The target is a type II toxin-antitoxin system RelE/ParE family toxin.

Target sequence: MAEYHLEIGRSAERELENLEPRLGRRILASIETLASVPRPRQARKLVGSANSFRLRIGQYRVLYQVDDNTRIVTVVAIGHRRDIYR

Starting nanobody, numbered sequentially rather than by an antibody scheme: QVQLQESGGGLVQPGGSLRLSCAASGFSLELWSVGWVRQAPGEGREWVSAISGAKGTLYYADSVKGRFTIARDNVKNTLYLLMDSLKSDDTAVYYCARLRPFGRLRLENVSYWGQGTQVTVSS

Predicted structure:
């Protein structure tokens, strides 16, 4: 099965810059698995969206989108659970 | 604020050695794909070497394999390029570069550039 290509939005990239290395490594490792498994069991599909999902990593959330036609996964936001739904 | 600051360039004779340094601030070097890009006079920019993400997968251009060594020091947050057996063809401005996460090793995927440091290989 061909892997998905990973992309990251500008906002999510800036959030990565601010993460401490240990947490950043955990978040990046989880995102990297999306290339082979874009809809893992722990991902929650977002209400009102056919292609948007959320991963939970400790107190942080990763919001991403899956496009099966182009086989691209785009990370659109990373943030603390208190901030990411604003 | 992300910054990349290169140093260590200079004039060296063919066969000589130099070590370039790139001090990074505003992000943790160990988590990002980073590398060295050079631009010879009148030429386009080309990738020389890179370290890919936290895994540390190494890339070297064919023209520098066996002669150049890339390394990073996560404590000092600094990227290095050890250049041995320098040739006149290595004369260029060398730039430190940070790639967007998950981006292929391509110039359009560079998110930040350093100012560059001149390396001149001449007798």
């Amino acid at each position: 099965m061909a892997e998905y290509h990973l992309e990251i939005g500008r906002s999510a990239e800036r959030e990565l810059e601010n993460l401490e290395p240990r947490l950043g490594r955990r978040i990046l490792a989880s995102i990297e698995t999306l290339a082979s498994v874009p809809r893992p069991r722990q991902a929650r599909k977002l209400v009102g969206s056919a292609n948007s999902f959320r991963l939970r990593i400790g107190q942080y959330r990763v919001l991403y989108q899956v496009d099966d036609n182009t086989r691209i996964v785009t990370v659109v936001a990373i943030g603390h659970r208190r901030d990411i739904y604003r | 604020q992300v910054q990349l600051q290169e140093s260590g360039g200079g004039l060296v004779q063919p066969g000589g050695s130099l070590r370039l340094s790139c001090a990074a601030s505003g992000f943790s070097l160990e988590l990002w794909s980073v590398g060295w890009v050079r631009q010879a006079p009148g030429e386009g920019r080309e990738w020389v070497s890179a370290i890919s993400g936290a895994k540390g997968t190494l890339y070297y251009a064919d023209s520098v394999k066996g002669r150049f060594t890339i390394a990073r020091d996560n404590v000092k947050n600094t990227l290095y390029l050890l250049m041995d057996s320098l040739k006149s063809d290595d004369t260029a401005v060398y730039y430190c570069a940070r790639l967007r996460p998950f981006g292929r090793l391509r110039l359009e995927n560079v998110s930040y550039w350093g100012q560059g440091t001149q390396v001149t290989v001449s007798s």

All structures and binding effects here are computed predictions, not experimental findings.

The first trial, E30I, was predicted to make the nanobody hold the target more weakly. Glu30 in CDR1 had formed a salt bridge with target Arg25, which isoleucine only grazed. Losing the charge pair was the likely cost, and the starting design remained the current lead.

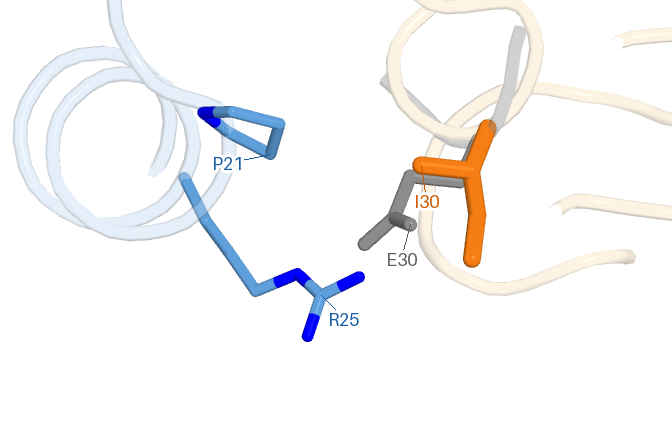
E30I near target Pro21 and Arg25, with the old side chain gray, the new one orange and target residues blue. Each close-up shows one of several predicted models, with close polar atoms joined by dashes; only those that persist from model to model count as bonds in the text.

Applied to the current lead, F27Y disfavored predicted binding. Phe27 in CDR1 had brushed target Glu17, while tyrosine found no lasting contact. Binder Arg98 also stopped packing against Glu17, which may have outweighed a new contact between binder Phe102 and target Glu32.

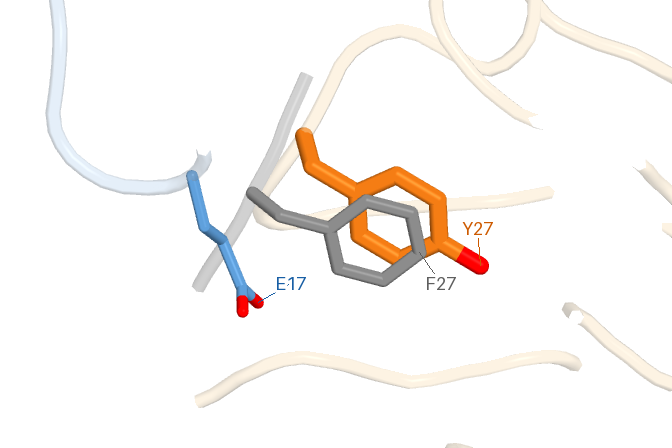
F27Y beside target Glu17.

The G26E+F102S variant was modelled to bind far less tightly than the current lead. Gly26 in CDR1 had hardly reached target Glu17, but Phe102 in CDR3 had rested against target Leu6, Ile8, Leu28 and Ile31. The variant could not be placed reliably. Losing that hydrophobic packing was a plausible cause, though the swaps were not separated.

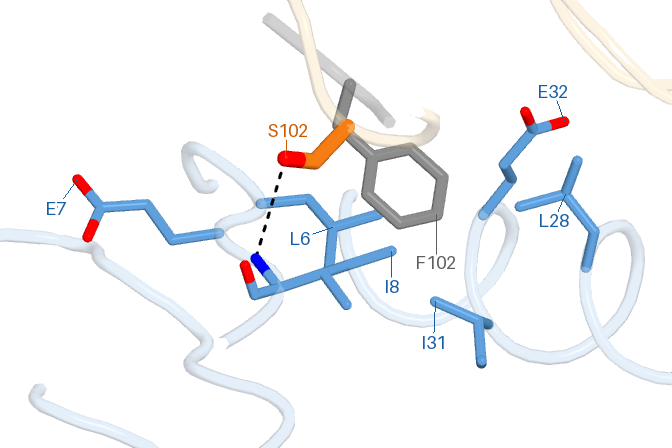
F102S among target Leu6, Ile8, Leu28 and Ile31.

The E30D variant engaged the target less strongly than the current lead did, according to the prediction. The shorter aspartate kept the salt bridge to target Arg25, so charge alone apparently was not enough. Binder Ala54 and Phe102 gained contacts with target Glu32, while binder Arg98 lost its packing against target Glu17, leaving no clear explanation.

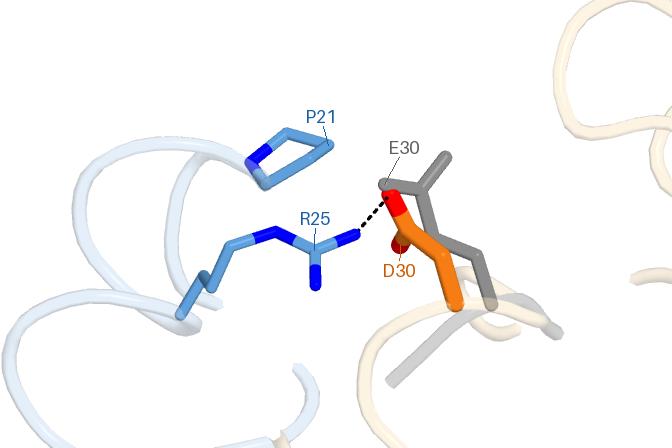
E30D near target Pro21 and Arg25.

With S28W, predicted binding went up. Ser28 in CDR1 had only skimmed target Pro21. Tryptophan packed against that proline and hydrogen-bonded to the backbone of target Leu19, probably helped by having both a broad ring and an NH donor. This variant became the current lead.

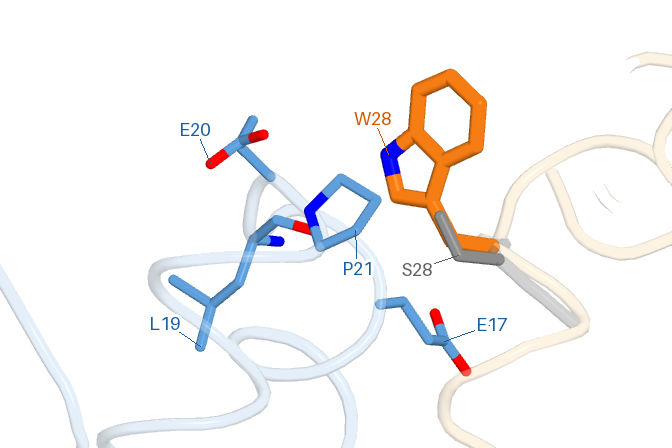
S28W beside target Leu19, Glu20 and Pro21.

Had Y112L been adopted, the target would have been held about equally tightly, the model indicated. Tyr112 in CDR3 had made only marginal contact with target Glu17, and leucine made none that persisted. Binder Arg98 lost its packing against Glu17 here too, so that loss was not always costly. The swap was dropped.

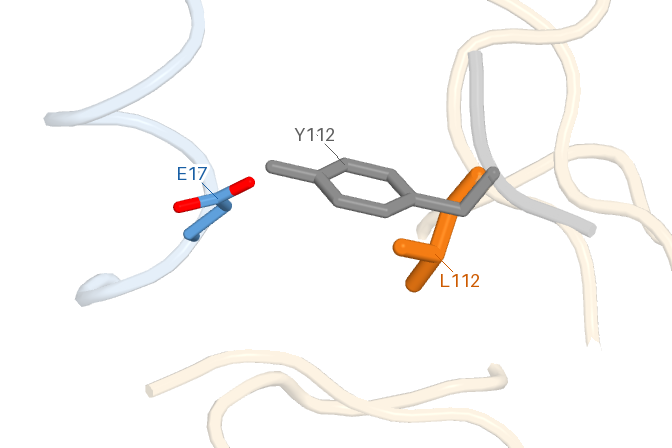
Y112L near target Glu17.

Applied to the current lead, W32F favored predicted binding and was kept. Trp32 in CDR1 had lain against Glu13, Leu16 and Glu17 on a target helix. Phenylalanine retained the last two, while binder Ser111 gained a hydrogen bond to Glu13. The smaller ring may have left that carboxylate freer to take a polar partner.

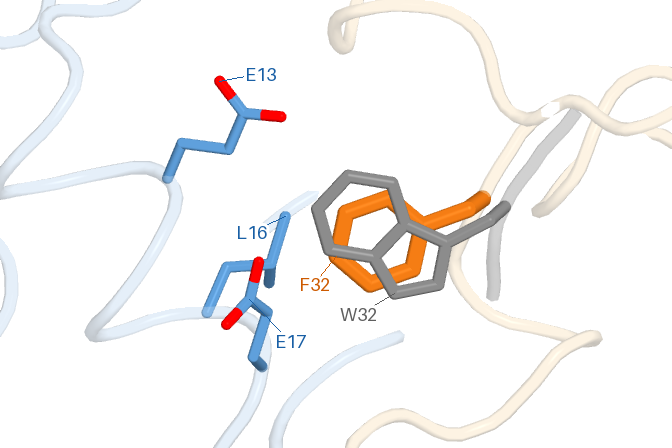
W32F beside target Glu13, Leu16 and Glu17.

The P101L variant was computed to bind about as tightly as the current lead. In CDR3, leucine kept proline's contacts with target Ile8, Glu13 and Leu16, reached target Leu28 and made a backbone hydrogen bond to Glu13. Other binder residues gained contacts too, but Ser111 lost its hydrogen bond. The additions brought no net benefit, and proline stayed.

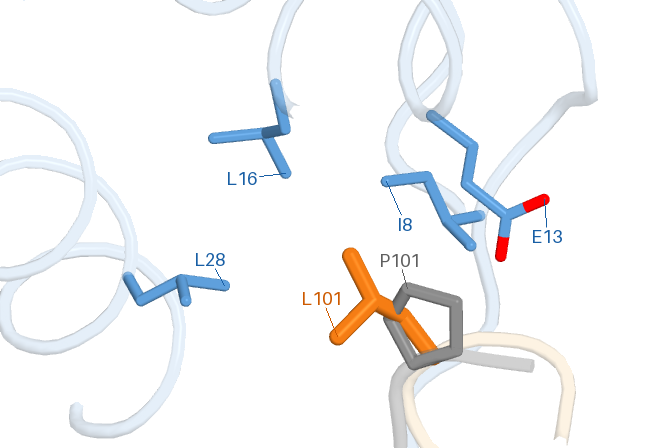
P101L among target Ile8, Glu13, Leu16 and Leu28.

In the model, the R104K variant engaged the target about as strongly as the current lead did. Arg104 in CDR3 had scarcely met target His5, and lysine kept the charge without settling on any partner. The position looked peripheral, and the current lead was unchanged.

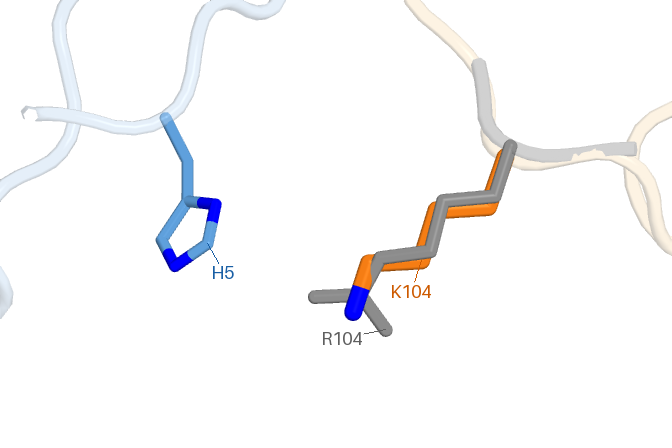
R104K near target His5.

With F102T, predicted binding went down sharply. Threonine still touched Leu6 and Ile8 on the target's strand and added a hydrogen bond to the Leu6 backbone, but lost Leu28 and Ile31 on the helix. It was presumably too small to span the hydrophobic patch as phenylalanine had.

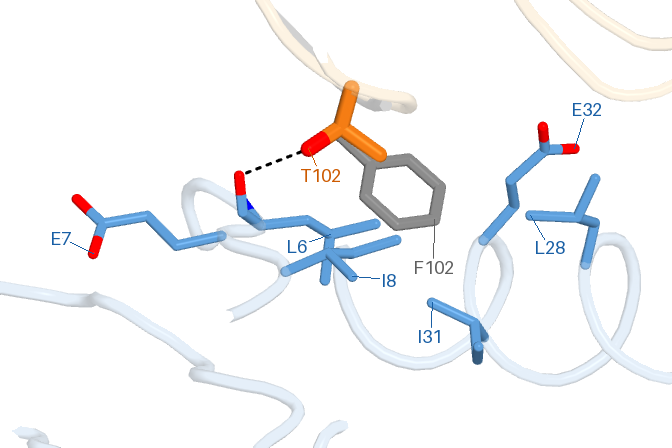
F102T among target Leu6, Ile8, Leu28 and Ile31.

Adopting F27S would have left the predicted hold on the target about the same. Serine packed against target Glu17, as Phe27 did in the current lead, and binder Tyr112 gained a hydrogen bond to that glutamate amid other CDR3 shifts. The ring seemed dispensable, but the swap was not kept.

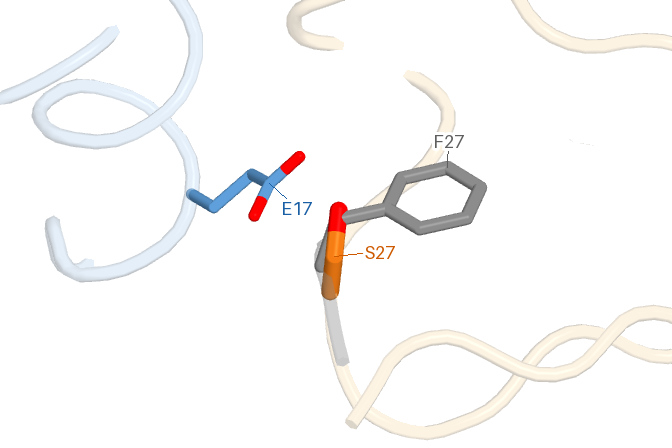
F27S beside target Glu17.

Applied together, E30D+R100L disfavored predicted binding. Asp30 still paired with target Arg25. In CDR3, Arg100 had hydrogen-bonded to the backbone of target Ile8, whereas leucine, with no side-chain donor, merely leaned on target Glu13. Since E30D had already hurt alone, the share due to R100L was uncertain.

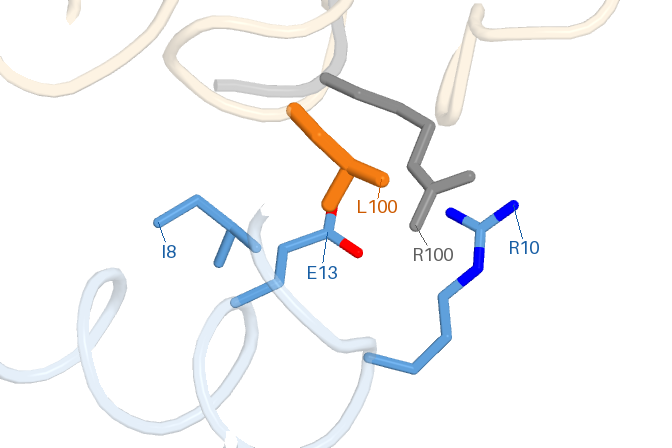
R100L near target Ile8, Arg10 and Glu13.

The A54L+R104K variant was predicted to bind more tightly than the current lead. Ala54 in CDR2 had just grazed target Glu32, while leucine settled against Arg25, Leu28 and Ala29 on the target helix. Lys104 again had no stable contact and had been neutral alone, so the added hydrophobic packing probably supplied the gain. Both swaps were carried forward.

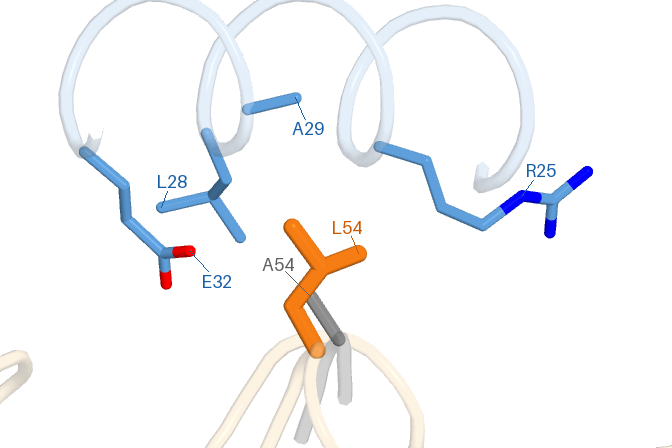
A54L beside target Arg25, Leu28, Ala29 and Glu32.

The Y112N variant engaged the target about as strongly as the current lead did, as modelled. By now Tyr112 was packing against target Arg10 and hydrogen-bonding to it. Asparagine did neither, and binder Ser111 lost its bond to target Glu13. The contacts did not explain why this cost so little. Tyrosine stayed.

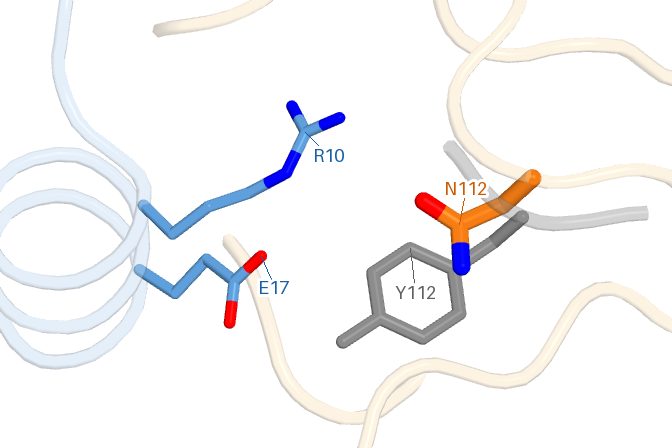
Y112N near target Arg10 and Glu17.

With S111T, computed binding stayed about level. This CDR3 swap reduced a hydrogen bond with target Glu13 to a glancing contact, and binder Arg100 lost its salt bridge to the same residue. Such polar pairs may net little because water competes for them. Serine was retained.

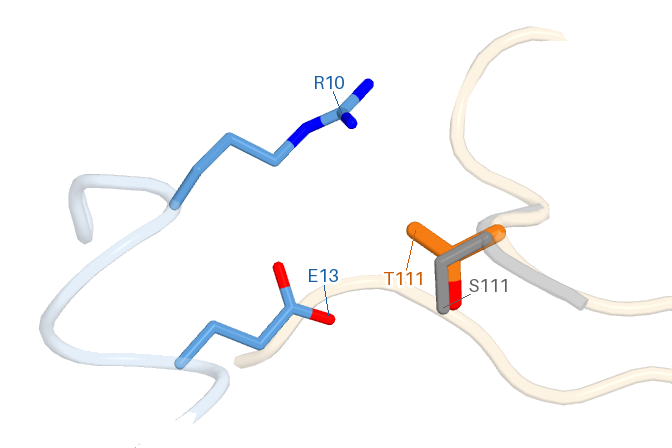
S111T near target Arg10 and Glu13.

Had F102L been adopted, the predicted hold on the target would have been weaker. Leucine kept target Leu6 and Ile8 and picked up Glu32, but gave up Leu28 and Ile31. The penalty was milder than with threonine, suggesting that hydrophobicity helped but could not replace the ring's reach.

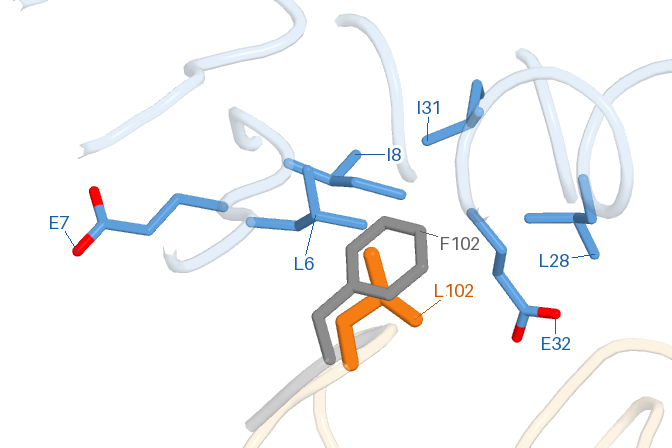
F102L among target Leu6, Ile8, Leu28, Ile31 and Glu32.

Applied to the current lead, W28S was roughly neutral for predicted binding. Restoring serine traded packing against target Pro21 for faint contacts with target Glu17, Leu19 and Pro21. Tryptophan had helped earlier, so perhaps the intervening swaps had made it less important. It stayed in place.

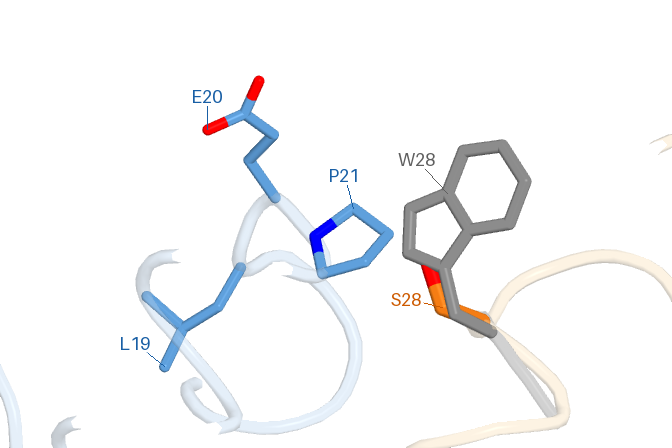
W28S beside target Leu19, Glu20 and Pro21.

The L31T+F32K variant was expected to bind far less tightly than the current lead. In CDR1, Leu31 had nestled against target Pro21, Gly24, Arg25 and Leu28, and Phe32 against target Leu16 and Glu17. No trustworthy bound arrangement emerged for the variant. Polar and charged side chains probably suited this largely nonpolar packing poorly, but neither swap could be blamed alone.

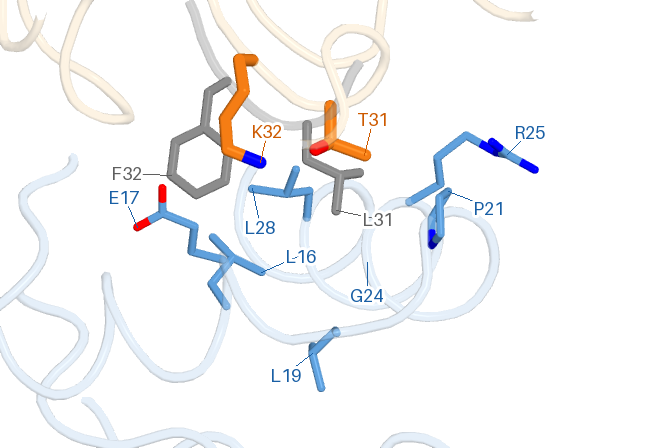
L31T+F32K near target Leu16, Glu17, Pro21, Gly24, Arg25 and Leu28.

The best design overall carried S28W+W32F+A54L+R104K and was predicted to bind far better than the start, with a confidently modelled interface.

Final sequence: QVQLQESGGGLVQPGGSLRLSCAASGFWLELFSVGWVRQAPGEGREWVSAISGLKGTLYYADSVKGRFTIARDNVKNTLYLLMDSLKSDDTAVYYCARLRPFGKLRLENVSYWGQGTQVTVSS

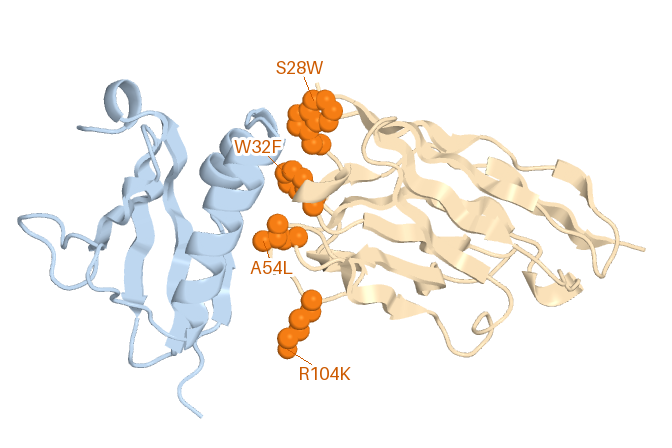
The final complex, with the target pale blue, the binder pale orange and side chains that differ from the start as orange spheres.

For this target, the predictions favored hydrophobic side chains of well-matched size. The clearest case was binder Phe102, bridging target Leu6 and Ile8 to Leu28 and Ile31. Leucine at binder position 54 appeared to help by covering the helix around target Leu28, which binder Leu31 also touched. Phenylalanine did better than tryptophan at binder position 32, and Trp28 against target Pro21 helped early but later seemed optional.

Among the binder's charged residues, glutamate at 30, facing target Arg25, was preferred over aspartate or isoleucine. Arg98 paired with target Glu13 and Glu17, and Arg100 with Glu13 and the Ile8 backbone, although neither arginine was swapped alone. Binder positions 101, 104, 111 and 112 tolerated the swaps tried, and 27 accepted serine but not tyrosine. Above all, the predictions argued against shrinking Phe102 or making the Leu31 and Phe32 pair polar.